# Side-chain swaps in an antibody Fv against YneA

The target was the cell division suppressor protein YneA from Priestia megaterium.

Target sequence: MQQFLHSMKHYAIFFAVIAALTYVLTLVLGADKVDLDKYSTVTITKGDTLWELSNKYHNHHHLTTNEFVKWVEDVNDLNSDTAQSLSPGDKLYIPVLKKELHNQVAIEQ

Starting Fv, numbered sequentially along each chain: VH: QVQLVQSGAEVKKPGASVKVSCKASGYTSTYYAVHWVRQAPGQGLEWMGRIHPLINNKKYAPRLQDRVTMTRDTSTSTVYMELSSLRSEDTAVYYCARRDGKKNDYWGQGTTVTVSS VL: DVVMTQSPLSLPVTLGQPASISCKSSQSLLNIHGINKLNWFQQRPGQSPRRLIYEASNRASGVPDRFSGSGSGTDFTLKISRVEAEDVGVYYCMQDYSSPRTFGQGTRLEIK

Predicted structure:
Amino acid sequence: MQQFLHSMKHYAIFFAVIAALTYVLTLVLGADKVDLDKYSTVTITKGDTLWELSNKYHNHHHLTTNEFVKWVEDVNDLNSDTAQSLSPGDKLYIPVLKKELHNQVAIEQ
Amino acid sequence: QVQLVQSGAEVKKPGASVKVSCKASGYTSTYYAVHWVRQAPGQGLEWMGRIHPLINNKKYAPRLQDRVTMTRDTSTSTVYMELSSLRSEDTAVYYCARRDGKKNDYWGQGTTVTVSS
Amino acid sequence: DVVMTQSPLSLPVTLGQPASISCKSSQSLLNIHGINKLNWFQQRPGQSPRRLIYEASNRASGVPDRFSGSGSGTDFTLKISRVEAEDVGVYYCMQDYSSPRTFGQGTRLEIK
Repeated sequence: MQQFLHSMKHYAIFFAVIAALTYVLTLVLGADKVDLDKYSTVTITKGDTLWELSNKYHNHHHLTTNEFVKWVEDVNDLNSDTAQSLSPGDKLYIPVLKKELHNQVAIEQ
Repeated sequence: QVQLVQSGAEVKKPGASVKVSCKASGYTSTYYAVHWVRQAPGQGLEWMGRIHPLINNKKYAPRLQDRVTMTRDTSTSTVYMELSSLRSEDTAVYYCARRDGKKNDYWGQGTTVTVSS
Repeated sequence: DVVMTQSPLSLPVTLGQPASISCKSSQSLLNIHGINKLNWFQQRPGQSPRRLIYEASNRASGVPDRFSGSGSGTDFTLKISRVEAEDVGVYYCMQDYSSPRTFGQGTRLEIK
């Protein structure tokens, strides 16, 4: 009985470590190379900010607001000096998978 | 493995235009912007502009913005840089460059453009 | 435009010795995310440029660990801990904080 419970504790710790390593690996790989075909685009309207976009889609991504903004800047090649004023009509990739938005629309219909 | 292959060397007279192509082979799902950089003989590097080929966003260096046009053909994975009203000081090697993530950097072999009368 | 000033412009180095190249920008390159938008490039004789360092201190893929970048704000340094024959070429810093992107004048590294 004691040996069985002790063994289960070791398996639980092992899988927790594997899950944590997998999560970290996903963050590293996702941050460096991105398959843009899988991600949604948005068309910028007057007054939009990257912070507002992060909040608008917050249920469709696992990033903090800062991570969302940085991802968009990096992927869309936006400059850091905020001469990156978003022009109405500009198209930007956002870190939201197309299937996340597709599933939302399909469910509501 | 991404490889950028540029069009061949060109000799032009002042006042003409040149259009240099840059074709990606082995191109994957990551489509960072393609940048154009030139290098006059014995000189350093000058950034000319960039095009983001999937969303067609463009930015040009202010010194060149009235003479440079960047376009793309997504069906052939090719981008183009056209420079008009050529002058002798436009004689340079023209490079296209692209990243794949932050760590990977790819450059074309360069295209020599010579402007002489 | 952001002006990038390199020193020295010519750098003769004995094989196996360290080398250091300075780059100064006319304005801070530190963005709101705490990232310095400073890059280092190497151009070997007859070749296209290649990125060595991005974000001031991160090595690009395949770059040997004898190359290191440091600095913040306006002052940046590229170091080669032990120069090898294959390191001969011209080294450029480049800022991607502000448009247009701008390069330093280049530092020509030679073996003496």

All structures and outcomes below came from computational prediction, not from measurement.

## Heavy-chain CDR-H2 and the light-chain loops

The first mutant combined heavy-chain H52I and N57W with light-chain H33Q. Heavy-chain H52 had rested against target N76 and Y93, and N57 had grazed target K91. Light-chain H33 had lain against target V69 and K70 and hydrogen-bonded to E73. The mutant was predicted to bind far less tightly than the template, meaning the best design so far, here the starting Fv. It could not be placed reliably on the target, so no contact or single swap could be blamed.

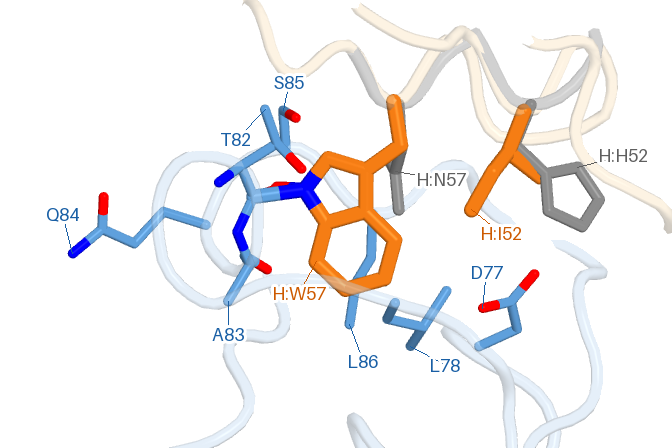
Heavy-chain N57W and H52I are shown near target D77, L78 and T82 to L86, with the old binder overlaid on the new pose, old side chains gray, new ones orange and target residues blue. In every panel, a dashed line is a polar contact in that particular model; only those that persist from model to model count as bonds in the text.

Light-chain A60G and Y97F came next. A60 had made no lasting contact, while Y97 had met target S80 and D81 through packing and backbone hydrogen bonds. In simulations of the complex, this mutant was predicted to bind about as favorably as the template, and it was not retained. F97 preserved those contacts, suggesting that the tyrosine hydroxyl was dispensable.

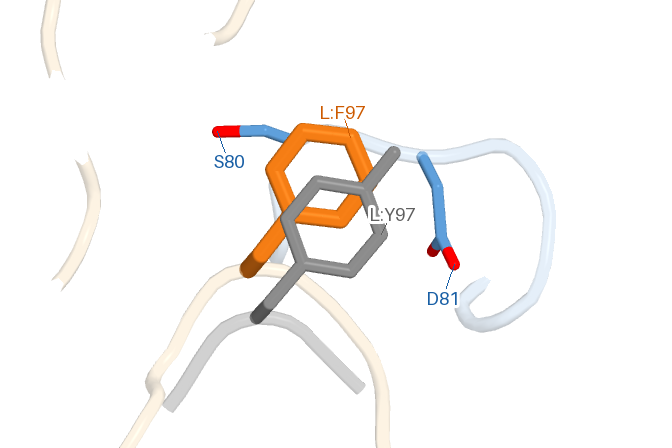
Light-chain Y97F is shown with target S80 and D81.

## CDR-H3 near target D32 and D74

Heavy-chain T30W, D100E and K102E were introduced together. T30 had bonded to the backbone of target V34, and D100 had touched target K33. K102 had bonded through its backbone to target D32 and formed a salt bridge with D74, close to the like-charged K70. Computed binding was essentially unaltered, and the template stood. W30 lost steady contact, and E100 only brushed the target. E102 paired with target K70 but lay near the acidic D32 and D74, so either charge probably met both attraction and repulsion here.

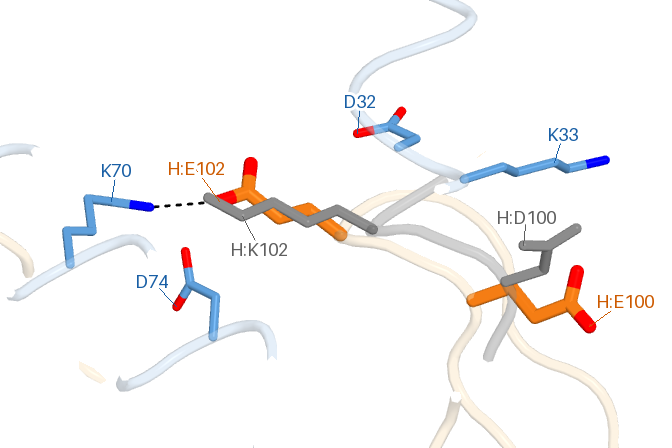
Heavy-chain K102E and D100E are shown with target D32, K33, K70 and D74.

Heavy-chain K102R alone replaced the same lysine, the partner of target D74. Built from the template, the mutant was predicted to be neither stronger nor weaker as a binder, and was set aside. R102 formed salt bridges with target D32 and D74, but heavy-chain K103 lost its hold on D32, which may have cancelled any gain.

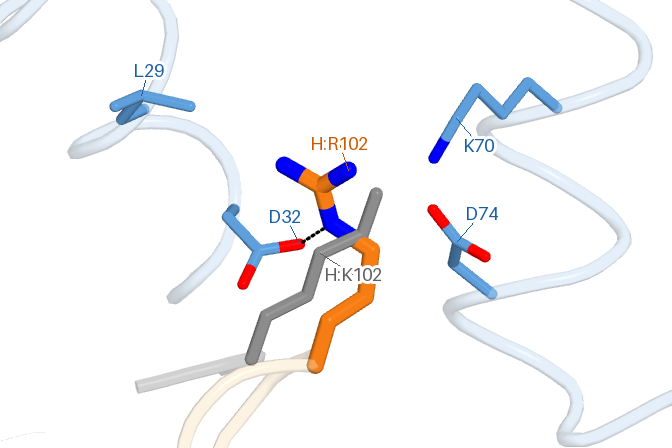
Heavy-chain K102R is shown with target L29, D32, K70 and D74.

## Around target N76 and K91

Heavy-chain H52L replaced the histidine lying against target N76 and Y93. The mutant was expected to bind more tightly than the template, and it became the new template. L52 stayed against target N76. Heavy-chain R50 and Y32 gained hydrogen bonds to the target backbone at N76 and V34, respectively, although heavy-chain H35 lost its bond to target D77. A nonpolar leucine may have let its neighbors settle better than the polar ring did. The earlier isoleucine, accompanied by other swaps, offered no clean comparison.

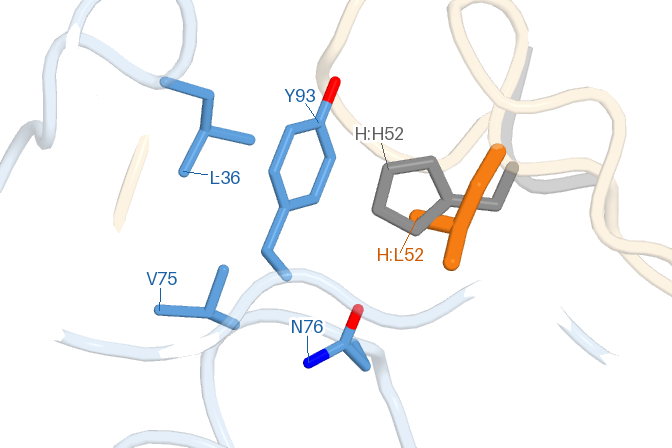
Heavy-chain H52L is shown with target L36, V75, N76 and Y93.

Heavy-chain N57Q was paired with light-chain K37Y. In this template N57 had hydrogen-bonded to the backbone of target K91, and K37 had only skimmed target D74 and S80. Simulations predicted that the mutant would bind far less favorably than the template. Y37 bonded to target K70 and E73, but Q57 lost the K91 bond, and heavy-chain R50 lost its bonds to the target backbone. The longer glutamine may have fitted poorly, although the bulky tyrosine could equally have shifted the interface.

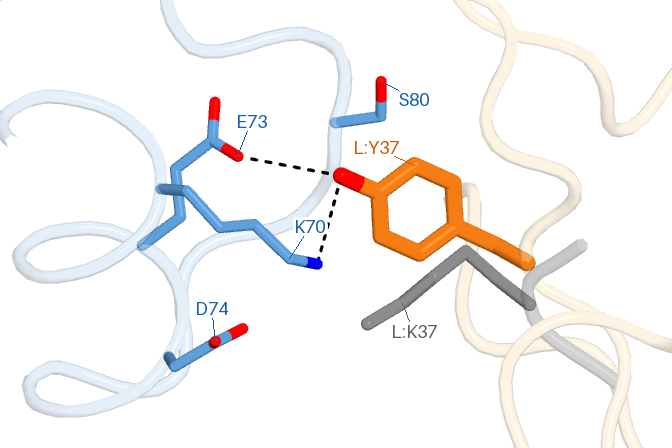
Light-chain K37Y is shown with target K70, E73, D74 and S80.

## Loops facing target D81, D32 and D37

Light-chain S98H replaced a serine that had hydrogen-bonded to target D81. Computed binding was roughly unchanged, and the template was kept. H98 only grazed target N79 and S80, and neighboring light-chain hydrogen bonds disappeared. Either those bonds mattered little or new heavy-chain contacts compensated.

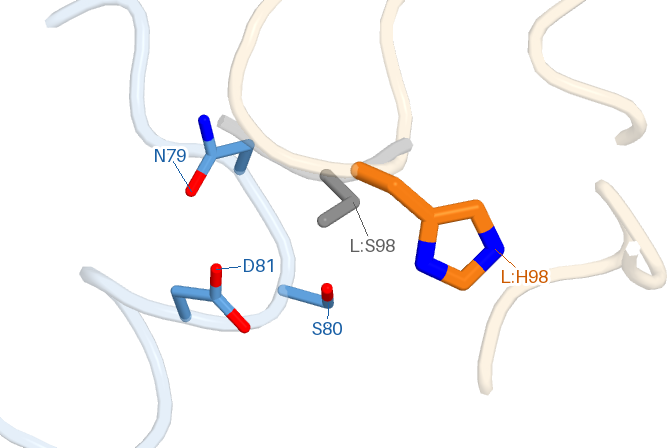
Light-chain S98H is shown with target N79, S80 and D81.

Heavy-chain K103R changed a lysine that had leaned on target D32 and bonded to it through the backbone. The resulting mutant was modelled as neither a stronger nor a weaker binder than the template, and was not adopted. R103 lost the packing but kept the backbone bond, which presumably did not require lysine.

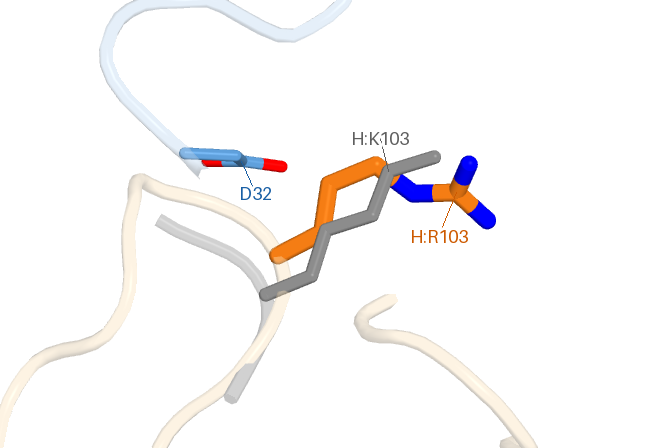
Heavy-chain K103R is shown with target D32.

Heavy-chain Y31K replaced a tyrosine in marginal contact with target L36. The mutant was predicted to bind less tightly than the template. Yet K31 settled against target L36 and D37 and formed a salt bridge with the latter, so the contacts did not explain the decline.

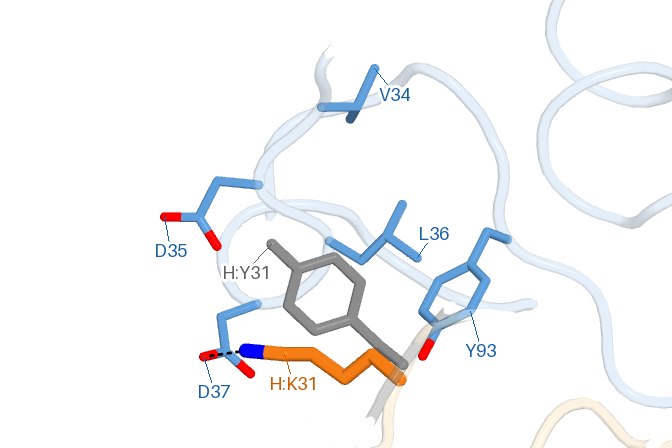
Heavy-chain Y31K is shown with target V34 to D37 and Y93.

Heavy-chain L54D was combined with light-chain Y97F and S98A. L54 had brushed target D37 and Y93, Y97 had engaged target S80 and D81, and S98 had bonded to D81. In the modelled complex, the mutant was predicted to bind more favorably than the template, and all three swaps were carried forward. F97 kept its packing and backbone bond with target S80, while D54 and A98 made little contact. Heavy-chain Y31 gained packing and a hydrogen bond with target D37. A small repositioning may have helped, but no single swap could be credited.

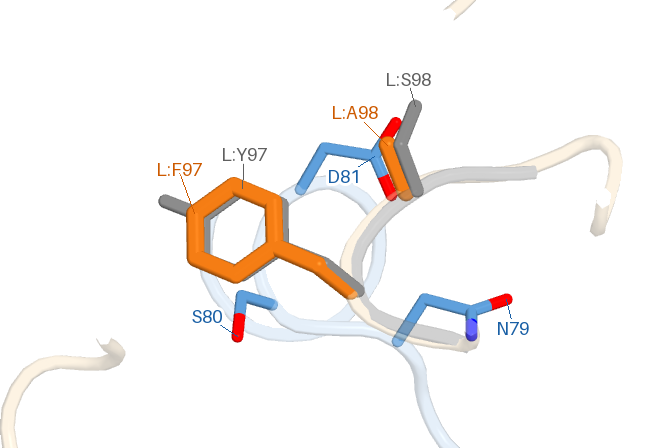
Light-chain Y97F and S98A are shown with target N79, S80 and D81.

## The target strand from D90 to Y93

Heavy-chain I55L and K59H were tested with light-chain N31L. I55 had covered target K91, L92 and Y93, and K59 had made a hydrogen bond to target S87 and a salt bridge with D90. N31 had scarcely reached target S80. Computed binding was far weaker than the template's. L55 no longer packed against target L92, H59 made no lasting contact, and L31 touched the target only lightly. Loss of the long, charged lysine was a plausible cause, though it was not isolated.

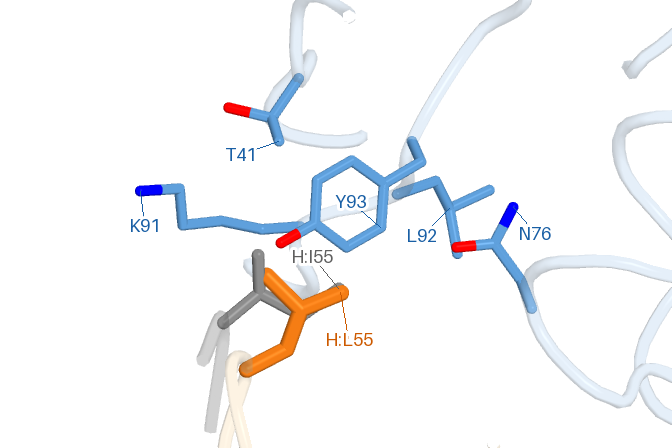
Heavy-chain I55L is shown with target T41, N76 and K91 to Y93.

Heavy-chain Y31M and I55Y changed that isoleucine again, along with the tyrosine that had lain against target L36 and bonded to D37. This mutant was predicted to be a much weaker binder than the template from which it was built. M31 merely skimmed target L36, and Y55 reached target T41 but gave up L92. Both position 55 substitutions thus lost L92, hinting that isoleucine's shape suited the strand, although neither was tested alone.

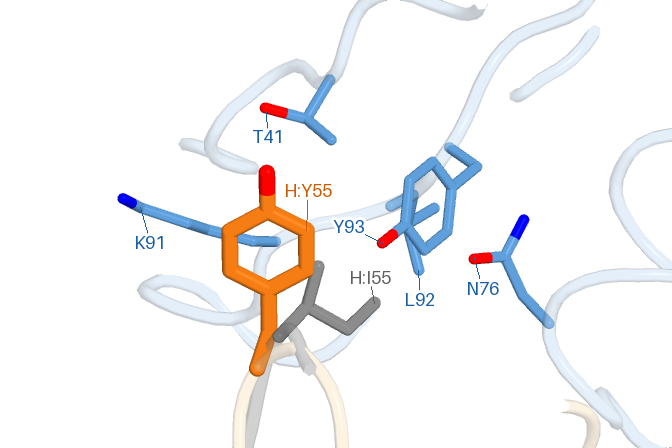
Heavy-chain I55Y is shown with target T41, N76 and K91 to Y93.

## The interface rim and adjoining loops

Heavy-chain N104Y was paired with light-chain A60G. N104 had grazed target K33, and A60 had no steady partner. The mutant was expected to bind slightly more tightly than the template, which it replaced. Y104 only brushed target D32 and G60 remained unengaged, leaving the small gain unexplained by contacts.

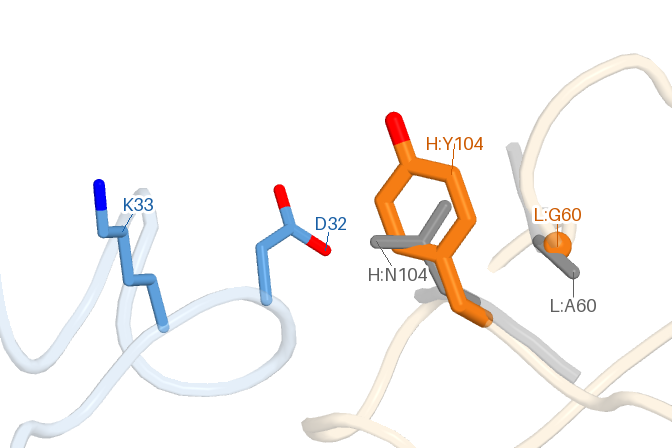
Heavy-chain N104Y and light-chain A60G are shown with target D32 and K33.

Heavy-chain Y31N accompanied the light-chain reversion F97Y. In this template Y31 had only skimmed target L36, and F97 had held target S80 by packing and a backbone bond. Simulations predicted binding about as favorable as that of the template, which stayed in place. Both new residues reproduced the old contacts, again suggesting that either aromatic ring served at light-chain position 97.

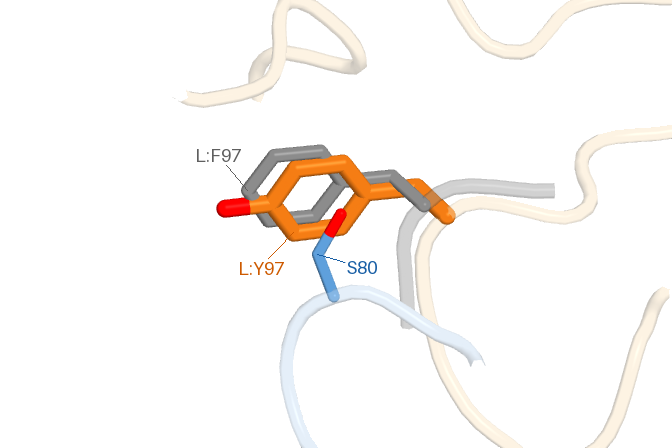
Light-chain F97Y is shown with target S80.

Heavy-chain S29Y and N57Y were combined with light-chain A98N. S29 had lacked steady contact, N57 had bonded to the backbone of target K91, and A98 had brushed target N79 and D81. Computed binding was far weaker than for the template. No dependable binding geometry emerged, so new contacts could not be assigned. Every mutant altering heavy-chain N57 had fared very poorly, which suggested a need for its short amide, but each had carried other swaps.

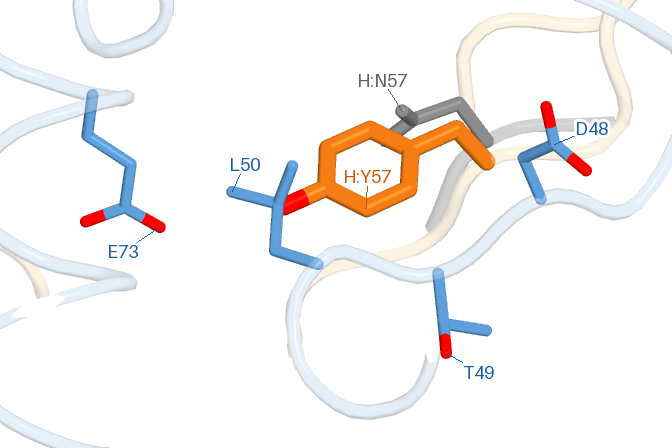
Heavy-chain N57Y is shown near target D48, T49, L50 and E73, with the old binder overlaid on the new pose.

## CDR-L1 and the helix around target K70

Heavy-chain D54I and K103M were joined with light-chain I35W. D54 had sat near the like-charged target D37, K103 had grazed target D32, and I35 had rested on target K70. Relative to the template, this mutant was modelled as a far weaker binder. I54 barely reached target Y93, M103 lay against target D32, and W35 stayed on target K70. Heavy-chain R50, I55 and N57 lost contacts with target N76, Y93 and K91, respectively, so the swaps together may have dislodged CDR-H2.

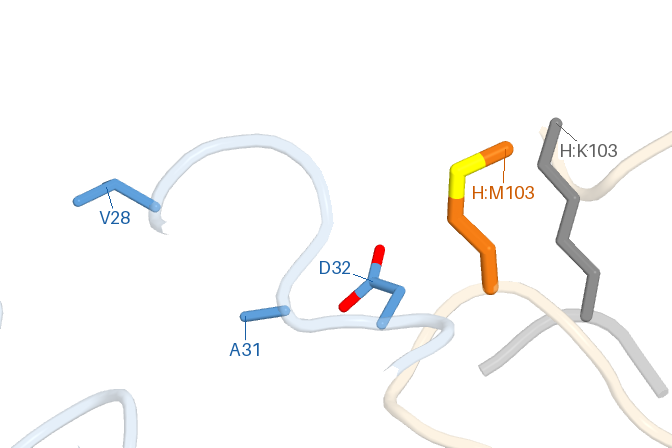
Heavy-chain K103M is shown with target V28, A31 and D32.

Light-chain H33Y replaced the histidine that had lain against target V69 and K70 and bonded to E73. The mutant was predicted to bind less tightly than the template. Y33 kept the K70 contact and the E73 bond but lost V69, and light-chain I32 came away from target W51. The larger ring probably fitted this helix surface less well.

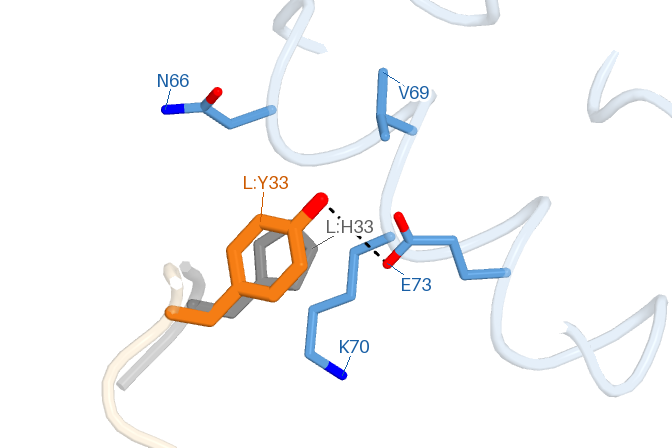
Light-chain H33Y is shown with target N66, V69, K70 and E73.

## The whole interface

The best design carried heavy-chain H52L, L54D and N104Y and light-chain A60G, Y97F and S98A. Its interface was modelled with confidence, and its predicted binding was far better than that of the starting Fv.

Final sequence: VH: QVQLVQSGAEVKKPGASVKVSCKASGYTSTYYAVHWVRQAPGQGLEWMGRILPDINNKKYAPRLQDRVTMTRDTSTSTVYMELSSLRSEDTAVYYCARRDGKKYDYWGQGTTVTVSS VL: DVVMTQSPLSLPVTLGQPASISCKSSQSLLNIHGINKLNWFQQRPGQSPRRLIYEASNRGSGVPDRFSGSGSGTDFTLKISRVEAEDVGVYYCMQDFASPRTFGQGTRLEIK

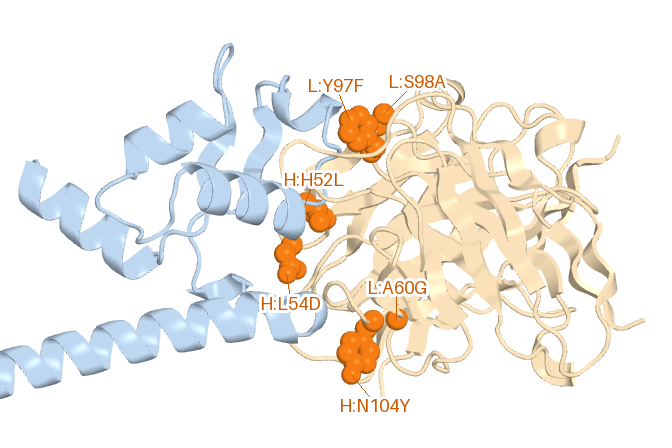
The final complex is shown with the target pale blue, the binder pale orange and side chains that differ from the start as orange spheres.

The predictions favored a binder that surrounded target D77 with positive charge from heavy-chain R50 and R99 and light-chain R101, supported by heavy-chain A33 and H35, although none of these was varied. Beside target N76 they favored leucine at heavy-chain position 52, the only swap predicted to help on its own. Along the target strand from D90 to Y93, the better designs kept the branched hydrophobic I55, the short amide N57 and the positive K59 of the heavy chain, on evidence from combined swaps only. Against the helix bearing target V69, K70 and E73, histidine was preferred to tyrosine at light-chain position 33.

The predictions tolerated phenylalanine or tyrosine at light-chain position 97 against target S80, and lysine or arginine at heavy-chain positions 102 and 103. They argued against lysine at heavy-chain position 31 and against combinations that loosened CDR-H2 from the target strand. Preserving that fit counted for more in predicted binding than adding salt bridges at the edges.